Nanobody design against a methyl-accepting chemotaxis protein

The target is a methyl-accepting chemotaxis protein, with this sequence: MASISRVKERAEEQSSAMSDDQQSAIRMLANDLHRLNQSVMKAVDAGVSVELVRSARHHSEGNWGDLMIPVIVTQSR

The starting nanobody, numbered sequentially rather than by an antibody scheme: QVQLQESGGGLVQPGGSLRLSCAASGSVTGILELGWYRQTPGNQRELVATIDSDGRKNYADSLKGRFTISRENAENTVYLQMNSLKPEDTAIYYCKYLLRYTDDVRNAYWGQGTQVTVSS

The structures and binding effects below are a model's predictions, plausible guesses rather than measurements.

1. The first round puts tryptophan in place of Ala108 and phenylalanine in place of Tyr109, both in the binder's CDR3. The predicted effect is negative, so the starting design remains the incumbent. There, Ala108 makes backbone hydrogen bonds with the target's Ile72 and Thr74, and Tyr109 packs on Thr74. The variant has no reliable pose. A bulky indole might disturb that strand pairing, but the two swaps cannot be separated.

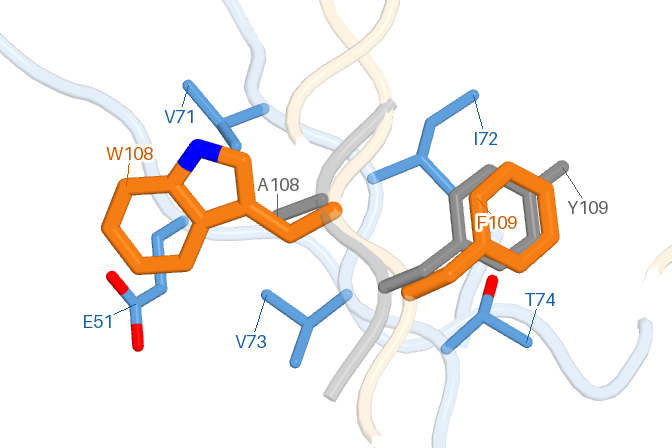
Trp108 and Phe109 near the target's Ile72 and Thr74, with old side chains gray, new ones orange and target residues blue. Dashes in these pictures mark polar contacts in a single prediction; some don't hold up in repeat predictions, and the text doesn't count them.

2. The binder takes tyrosine in place of both Arg106 and Ala108, and the predicted effect is negative. In the incumbent, Arg106 rests on the target's Ile69 and Val71 while its backbone bonds to Pro70 and Ile72. With two rings added to the paired strand, the model cannot place the nanobody convincingly. Crowding is possible, since these side chains should point the same way.

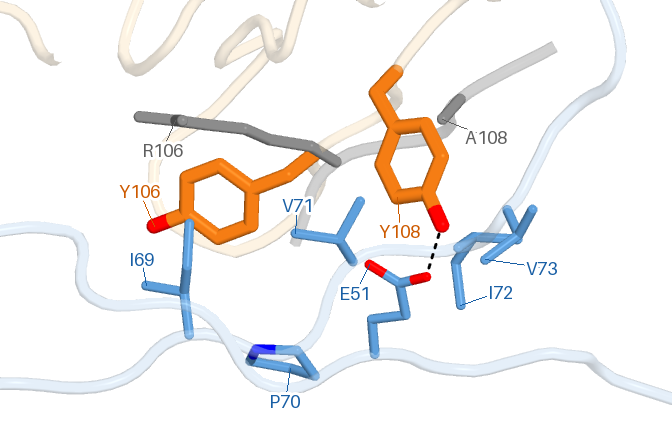
Tyr106 and Tyr108 with the target's Ile69, Val71 and Ile72.

3. With serine in place of Asp104 and lysine in place of Arg106 in the binder, the predicted effect is negative. Asp104 only grazes the target's Ile69 and Pro70, and lysine keeps arginine's charge, yet the binding mode becomes uncertain. The old contacts do not explain why.

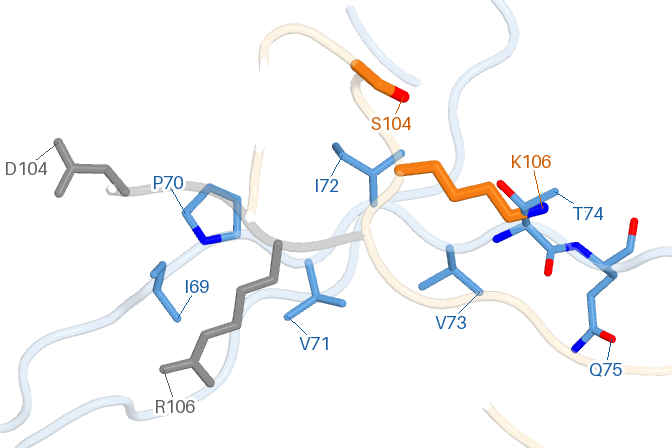
Ser104 and Lys106, laid onto the earlier design's pose, beside target residues Ile69 to Gln75.

4. Leucine in place of Arg106 comes with tryptophan in place of Ala108. For this pair the predicted effect is negative. Both binder positions supply backbone bonds to the target's strand between Pro70 and Thr74, and no dependable pose survives the change. Leucine is chemically reasonable beside the target's Ile69 and Val71, so I suspect the tryptophan shared with round 1, though neither round isolates it.

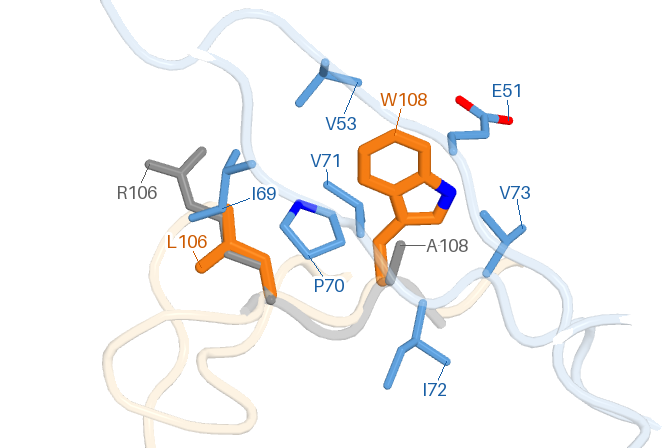
Leu106 and Trp108 near the target's Ile69, Val71 and Val73.

5. Glutamine in place of Asp103 and valine in place of Arg106 give the binder a negative predicted effect. Asp103 merely brushes the target's Ile69, whereas Arg106 covers both Ile69 and Val71. Valine may be too short to do the same, but the variant's placement is too uncertain to show it.

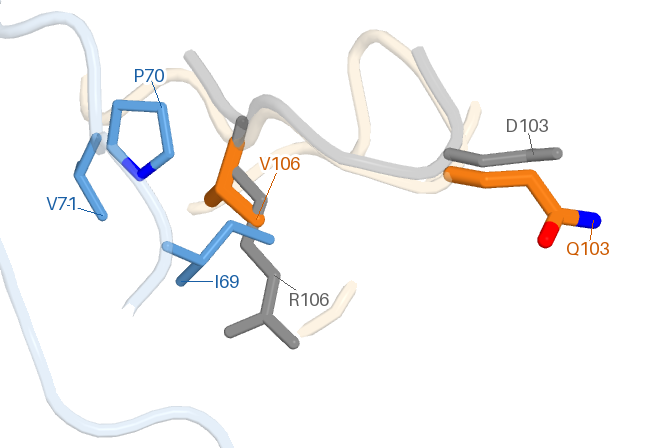
Gln103 and Val106 with the target's Ile69, Pro70 and Val71.

6. Next the binder's CDR3 gets phenylalanine in place of Leu98 and asparagine in place of Ala108. The predicted effect is negative. Leu98 hardly reaches the target's Val71, and Ala108 binds through its main chain. Both side chains grow, and the model no longer settles on a complex, leaving it unclear which is responsible.

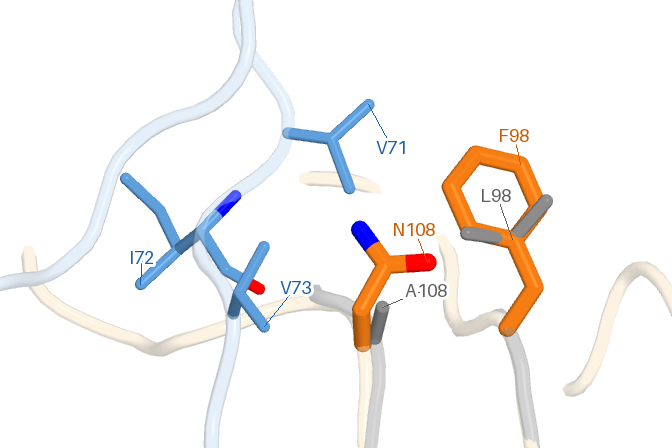
Phe98 and Asn108, laid onto the earlier design's pose, near the target's Val71, Ile72 and Val73.

7. A single swap, leucine in place of the binder's Val105, has a negative predicted effect. Valine packs against the target's Pro70 and Ile72, and with leucine there is no trustworthy pose. Both are hydrophobic, so shape probably matters: the compact, beta-branched valine favors an extended backbone and may fit where a longer side chain does not.

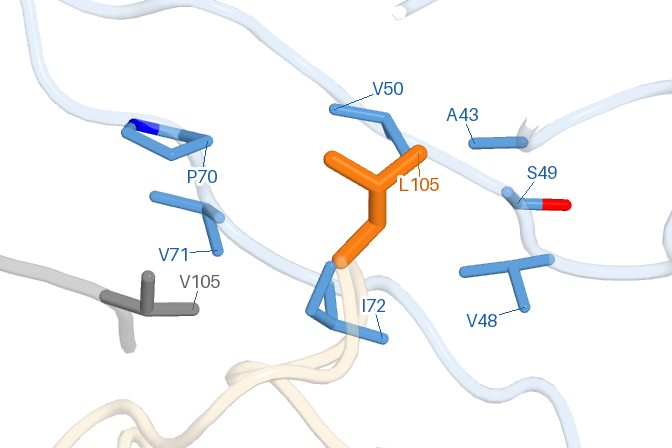
Leu105, laid onto the earlier design's pose, near the target's Val50, Pro70 and Ile72.

8. With valine in place of Asn107 and lysine in place of Tyr109, the predicted effect is positive, and this binder becomes the incumbent. Val107 touches the target's Val71 and Ile72 as lightly as asparagine does, adding slight contact with Thr74. Lys109 keeps the packing on Thr74 and extends it to Ser76. Elsewhere, the binder's Ala108 gains a backbone hydrogen bond to Thr74, and its Gln112 bonds to the backbone of the target's Arg77. Valine's strand preference and lysine's flexible reach could both help, so the credit goes to the pair.

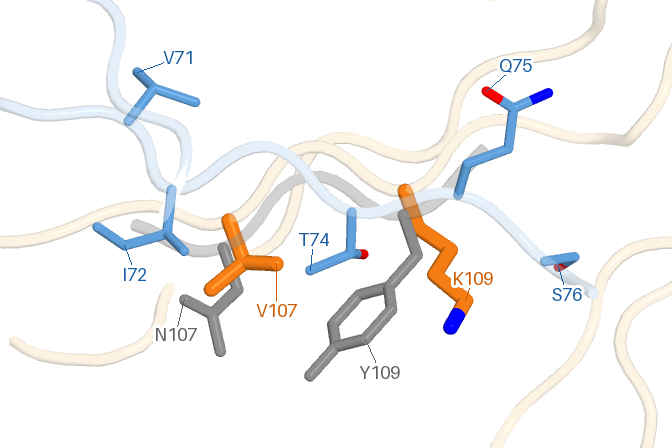
Val107 and Lys109 along the target's Val71, Ile72, Thr74 and Ser76.

9. The binder receives glycine in place of Asp103 and asparagine in place of Arg106. The predicted effect is strongly negative. Asp103 has little contact to lose, but Arg106 packs on the target's Ile69 and Val71, and the variant cannot be placed with confidence. A short polar amide seems a poor partner for those residues, and glycine may also loosen the loop.

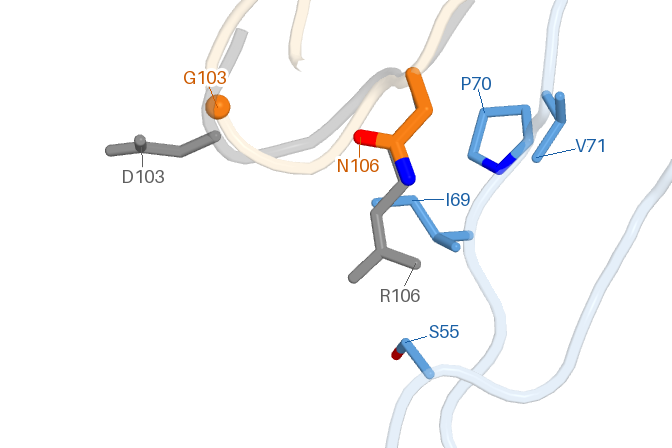
Gly103 and Asn106 near the target's Ile69, Pro70 and Val71.

10. For asparagine in place of the binder's Asp104, the predicted effect is about neutral, and the incumbent stays. Either side chain just skims the target's Ile69 and Pro70, suggesting that the charge matters little here. The binder's Lys109 loses its packing on the target's Thr74 without evident cost.

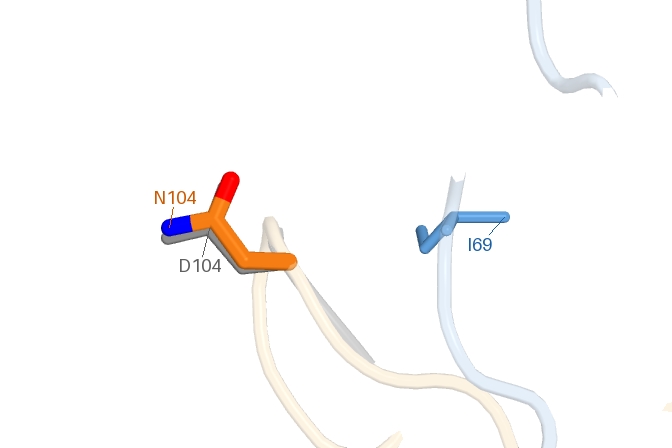
Asn104 beside the target's Ile69.

11. Histidine goes in place of the binder's Val107. The predicted effect is positive, and the swap is kept. Where valine makes only glancing contacts, histidine packs on the target's Ile72 and Thr74 and hydrogen-bonds to Thr74. An imidazole suits such a spot, offering a flat face to the isoleucine and a polar edge to the threonine. The binder's Tyr101 also gains packing on Ile72, and its Val105 on the target's Pro70, although Ala108 gives up a backbone bond to Thr74.

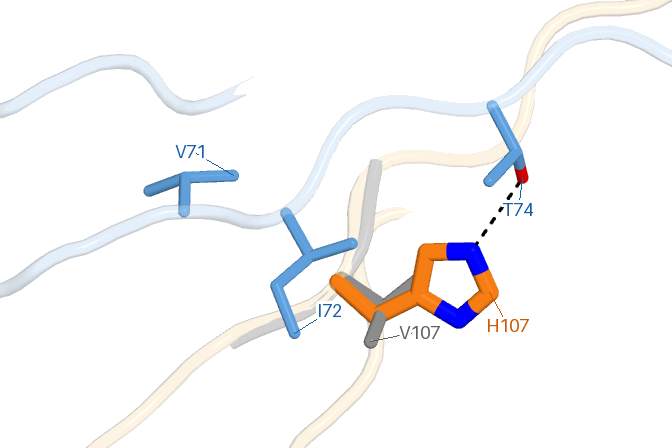
His107 with the target's Val71, Ile72 and Thr74.

12. This round has tyrosine in place of Asp54 in the binder's CDR2 and leucine in place of Arg106 in CDR3. Together their predicted effect is positive, and both carry forward. Position 54 has no consistent contact with the target before or after. Leu106 preserves arginine's packing on the target's Ile69 and Val71 and its backbone bonds to Pro70 and Ile72. Covering that greasy patch without a charge is the likelier benefit, though an indirect contribution from Tyr54 cannot be excluded. The result also adds to the suspicion against tryptophan in round 4.

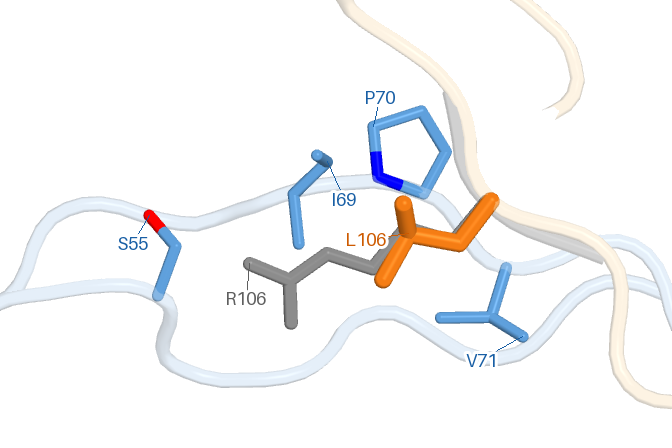
Leu106 near the target's Ile69, Pro70 and Val71.

13. Asparagine in place of the binder's Tyr101 has a large negative predicted effect. The tyrosine packs on the target's Ile72, and without it the model finds no convincing pose. A small amide presumably cannot replace the ring, whether in covering Ile72 or in supporting the CDR3 loop.

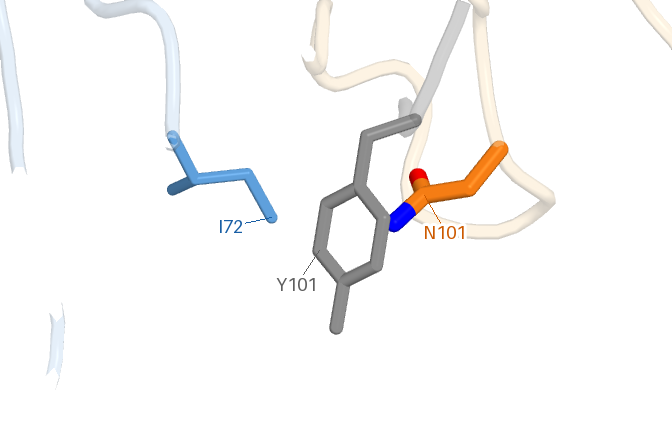
Asn101, laid onto the earlier design's pose, near the target's Ile72.

14. With histidine in place of Tyr101 and phenylalanine in place of Leu106 in the binder, the predicted effect is sharply negative. These positions pack on the target's Ile72 and on its Ile69 and Val71, respectively, and the variant's pose is unreliable. Histidine offers a smaller, more polar ring than tyrosine, and phenylalanine is bulkier than leucine. Either could be the trouble.

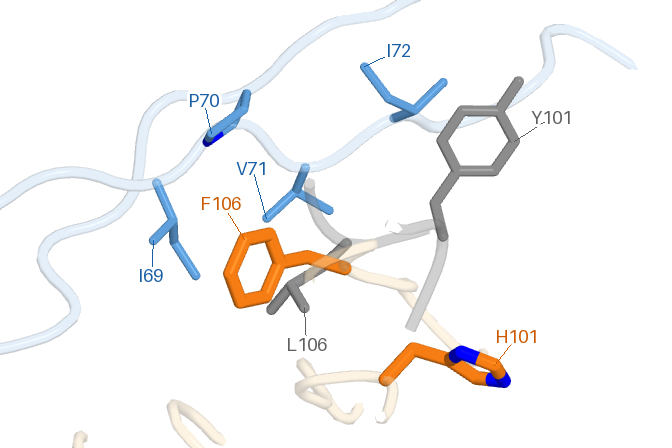
His101 and Phe106 with target residues Ile69 to Ile72.

15. The binder now tries leucine in place of Tyr101 and asparagine in place of Ala108, with a strongly negative predicted effect. Leu101 scarcely reaches the target's Ile72, and the binder's Val105 loses its packing on the target's Pro70. Asn108 keeps the backbone bonds to Ile72 and Thr74 and even adds packing on Val71. Given round 13, losing the tyrosine is the more probable cause, which would mean hydrophobicity alone is not enough at 101.

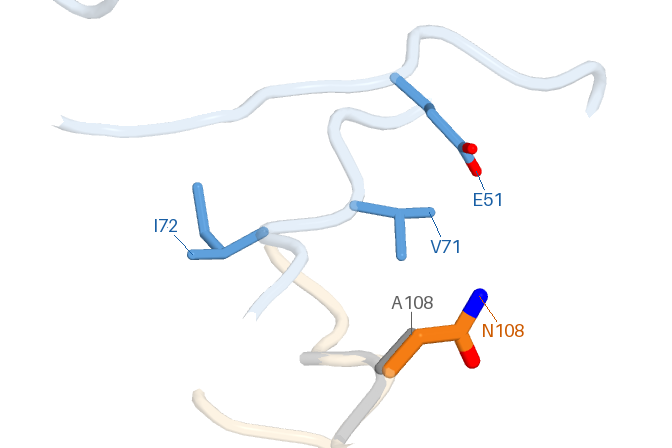
Asn108 near the target's Glu51, Val71 and Ile72.

16. Valine in place of His107 and tyrosine in place of Lys109 return two earlier residues to the binder. The predicted effect is negative by a wide margin. Val107 still packs on the target's Ile72 but cannot make histidine's hydrogen bond to Thr74, and Tyr109 contacts Thr74 but not Ser76. More distant contacts go too: the binder's Gln3, Tyr101 and Trp110 let go of the target's Ser76, Ile72 and Gln75, respectively. The two incumbent side chains seem to help seat the whole strand.

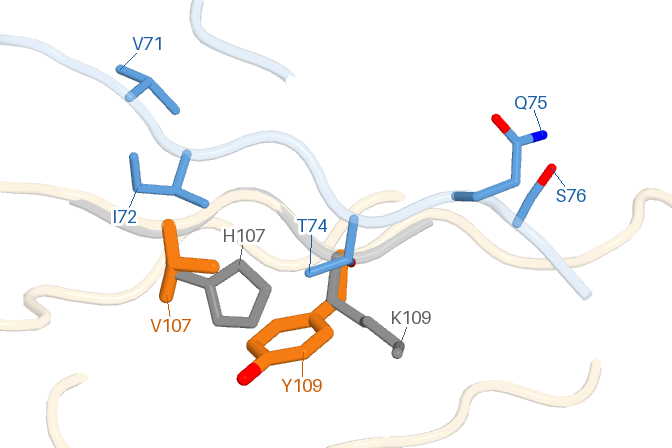
Val107 and Tyr109 along the target's Ile72, Thr74, Gln75 and Ser76.

17. For tyrosine in place of the binder's Leu106, the predicted effect is negative. Tyrosine retains the packing on the target's Ile69 and Val71 and the backbone bonds to Pro70 and Ile72, so the contacts do not account for the loss. Leucine may simply match this aliphatic surface better than a rigid phenol does.

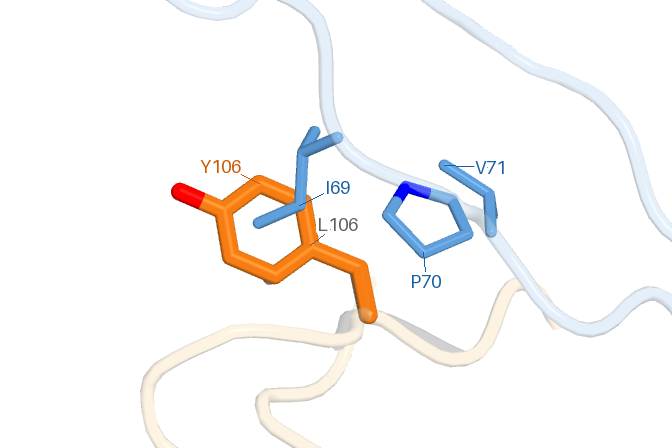
Tyr106 with the target's Ile69, Pro70 and Val71.

18. Isoleucine in place of Leu106 and leucine in place of His107 give the binder a heavily negative predicted effect. No credible pose remains. Leu107 cannot supply histidine's side-chain bond to the target's Thr74, and isoleucine's earlier branch may sit differently on Ile69 and Val71. Their shares of the loss are unknown.

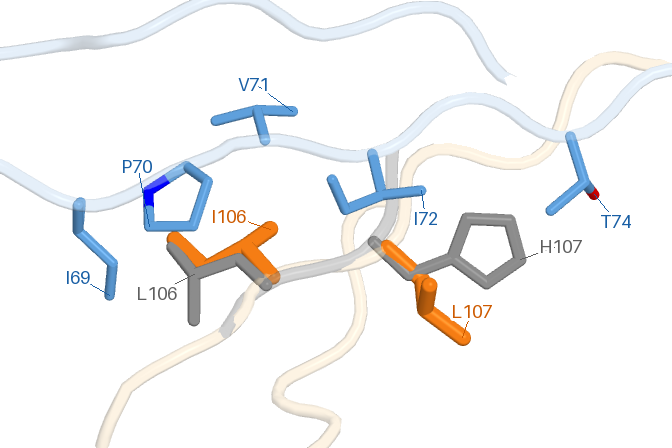
Ile106 and Leu107 near the target's Ile69, Val71, Ile72 and Thr74.

The best design overall is the incumbent from round 12, carrying Tyr54, Leu106, His107 and Lys109. It is predicted to be far better than the start, though its modelled interface is only moderately confident.

Its sequence is: QVQLQESGGGLVQPGGSLRLSCAASGSVTGILELGWYRQTPGNQRELVATIDSYGRKNYADSLKGRFTISRENAENTVYLQMNSLKPEDTAIYYCKYLLRYTDDVLHAKWGQGTQVTVSS

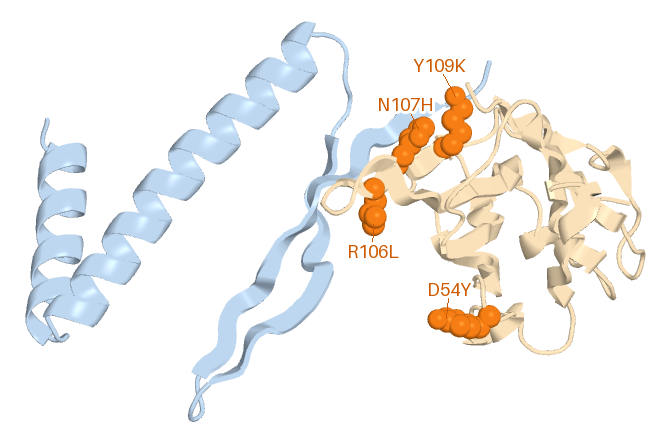
The final complex, with the target pale blue, the binder pale orange and the side chains that differ from the start as orange spheres.

For this target, the predictions favor a binder that pairs with the strand from Ile69 to Gln75 and continues onto Ser76. Binder positions 106, 108 and 110 provide the backbone ladder to the target's Pro70, Ile72, Thr74 and Ser76. The binder's framework extends it, with Trp110 packing on the target's Gln75, Gly111 hydrogen-bonding to Gln75, and Gln3 and Leu4 to Ser76.

Around that ladder, the predictions favor tyrosine at binder position 101 over the target's Ile72, compact valine at 105 against Pro70 and Ile72, and histidine at 107 to combine packing on Ile72 with a hydrogen bond to Thr74. Leucine at 106 over Ile69 and Val71, and lysine at 109 along Thr74 and Ser76, are also favored, though each arrives with a second swap. Binder position 104 tolerates losing its charge, and Tyr54 has no clear role.

The predictions argue against replacing the binder's Tyr101, lengthening Val105 to leucine, putting tyrosine at 106 or giving up the polar ring at 107. Alanine is the safer choice at 108, since every variant with something larger there fares worse, although none tests that change alone.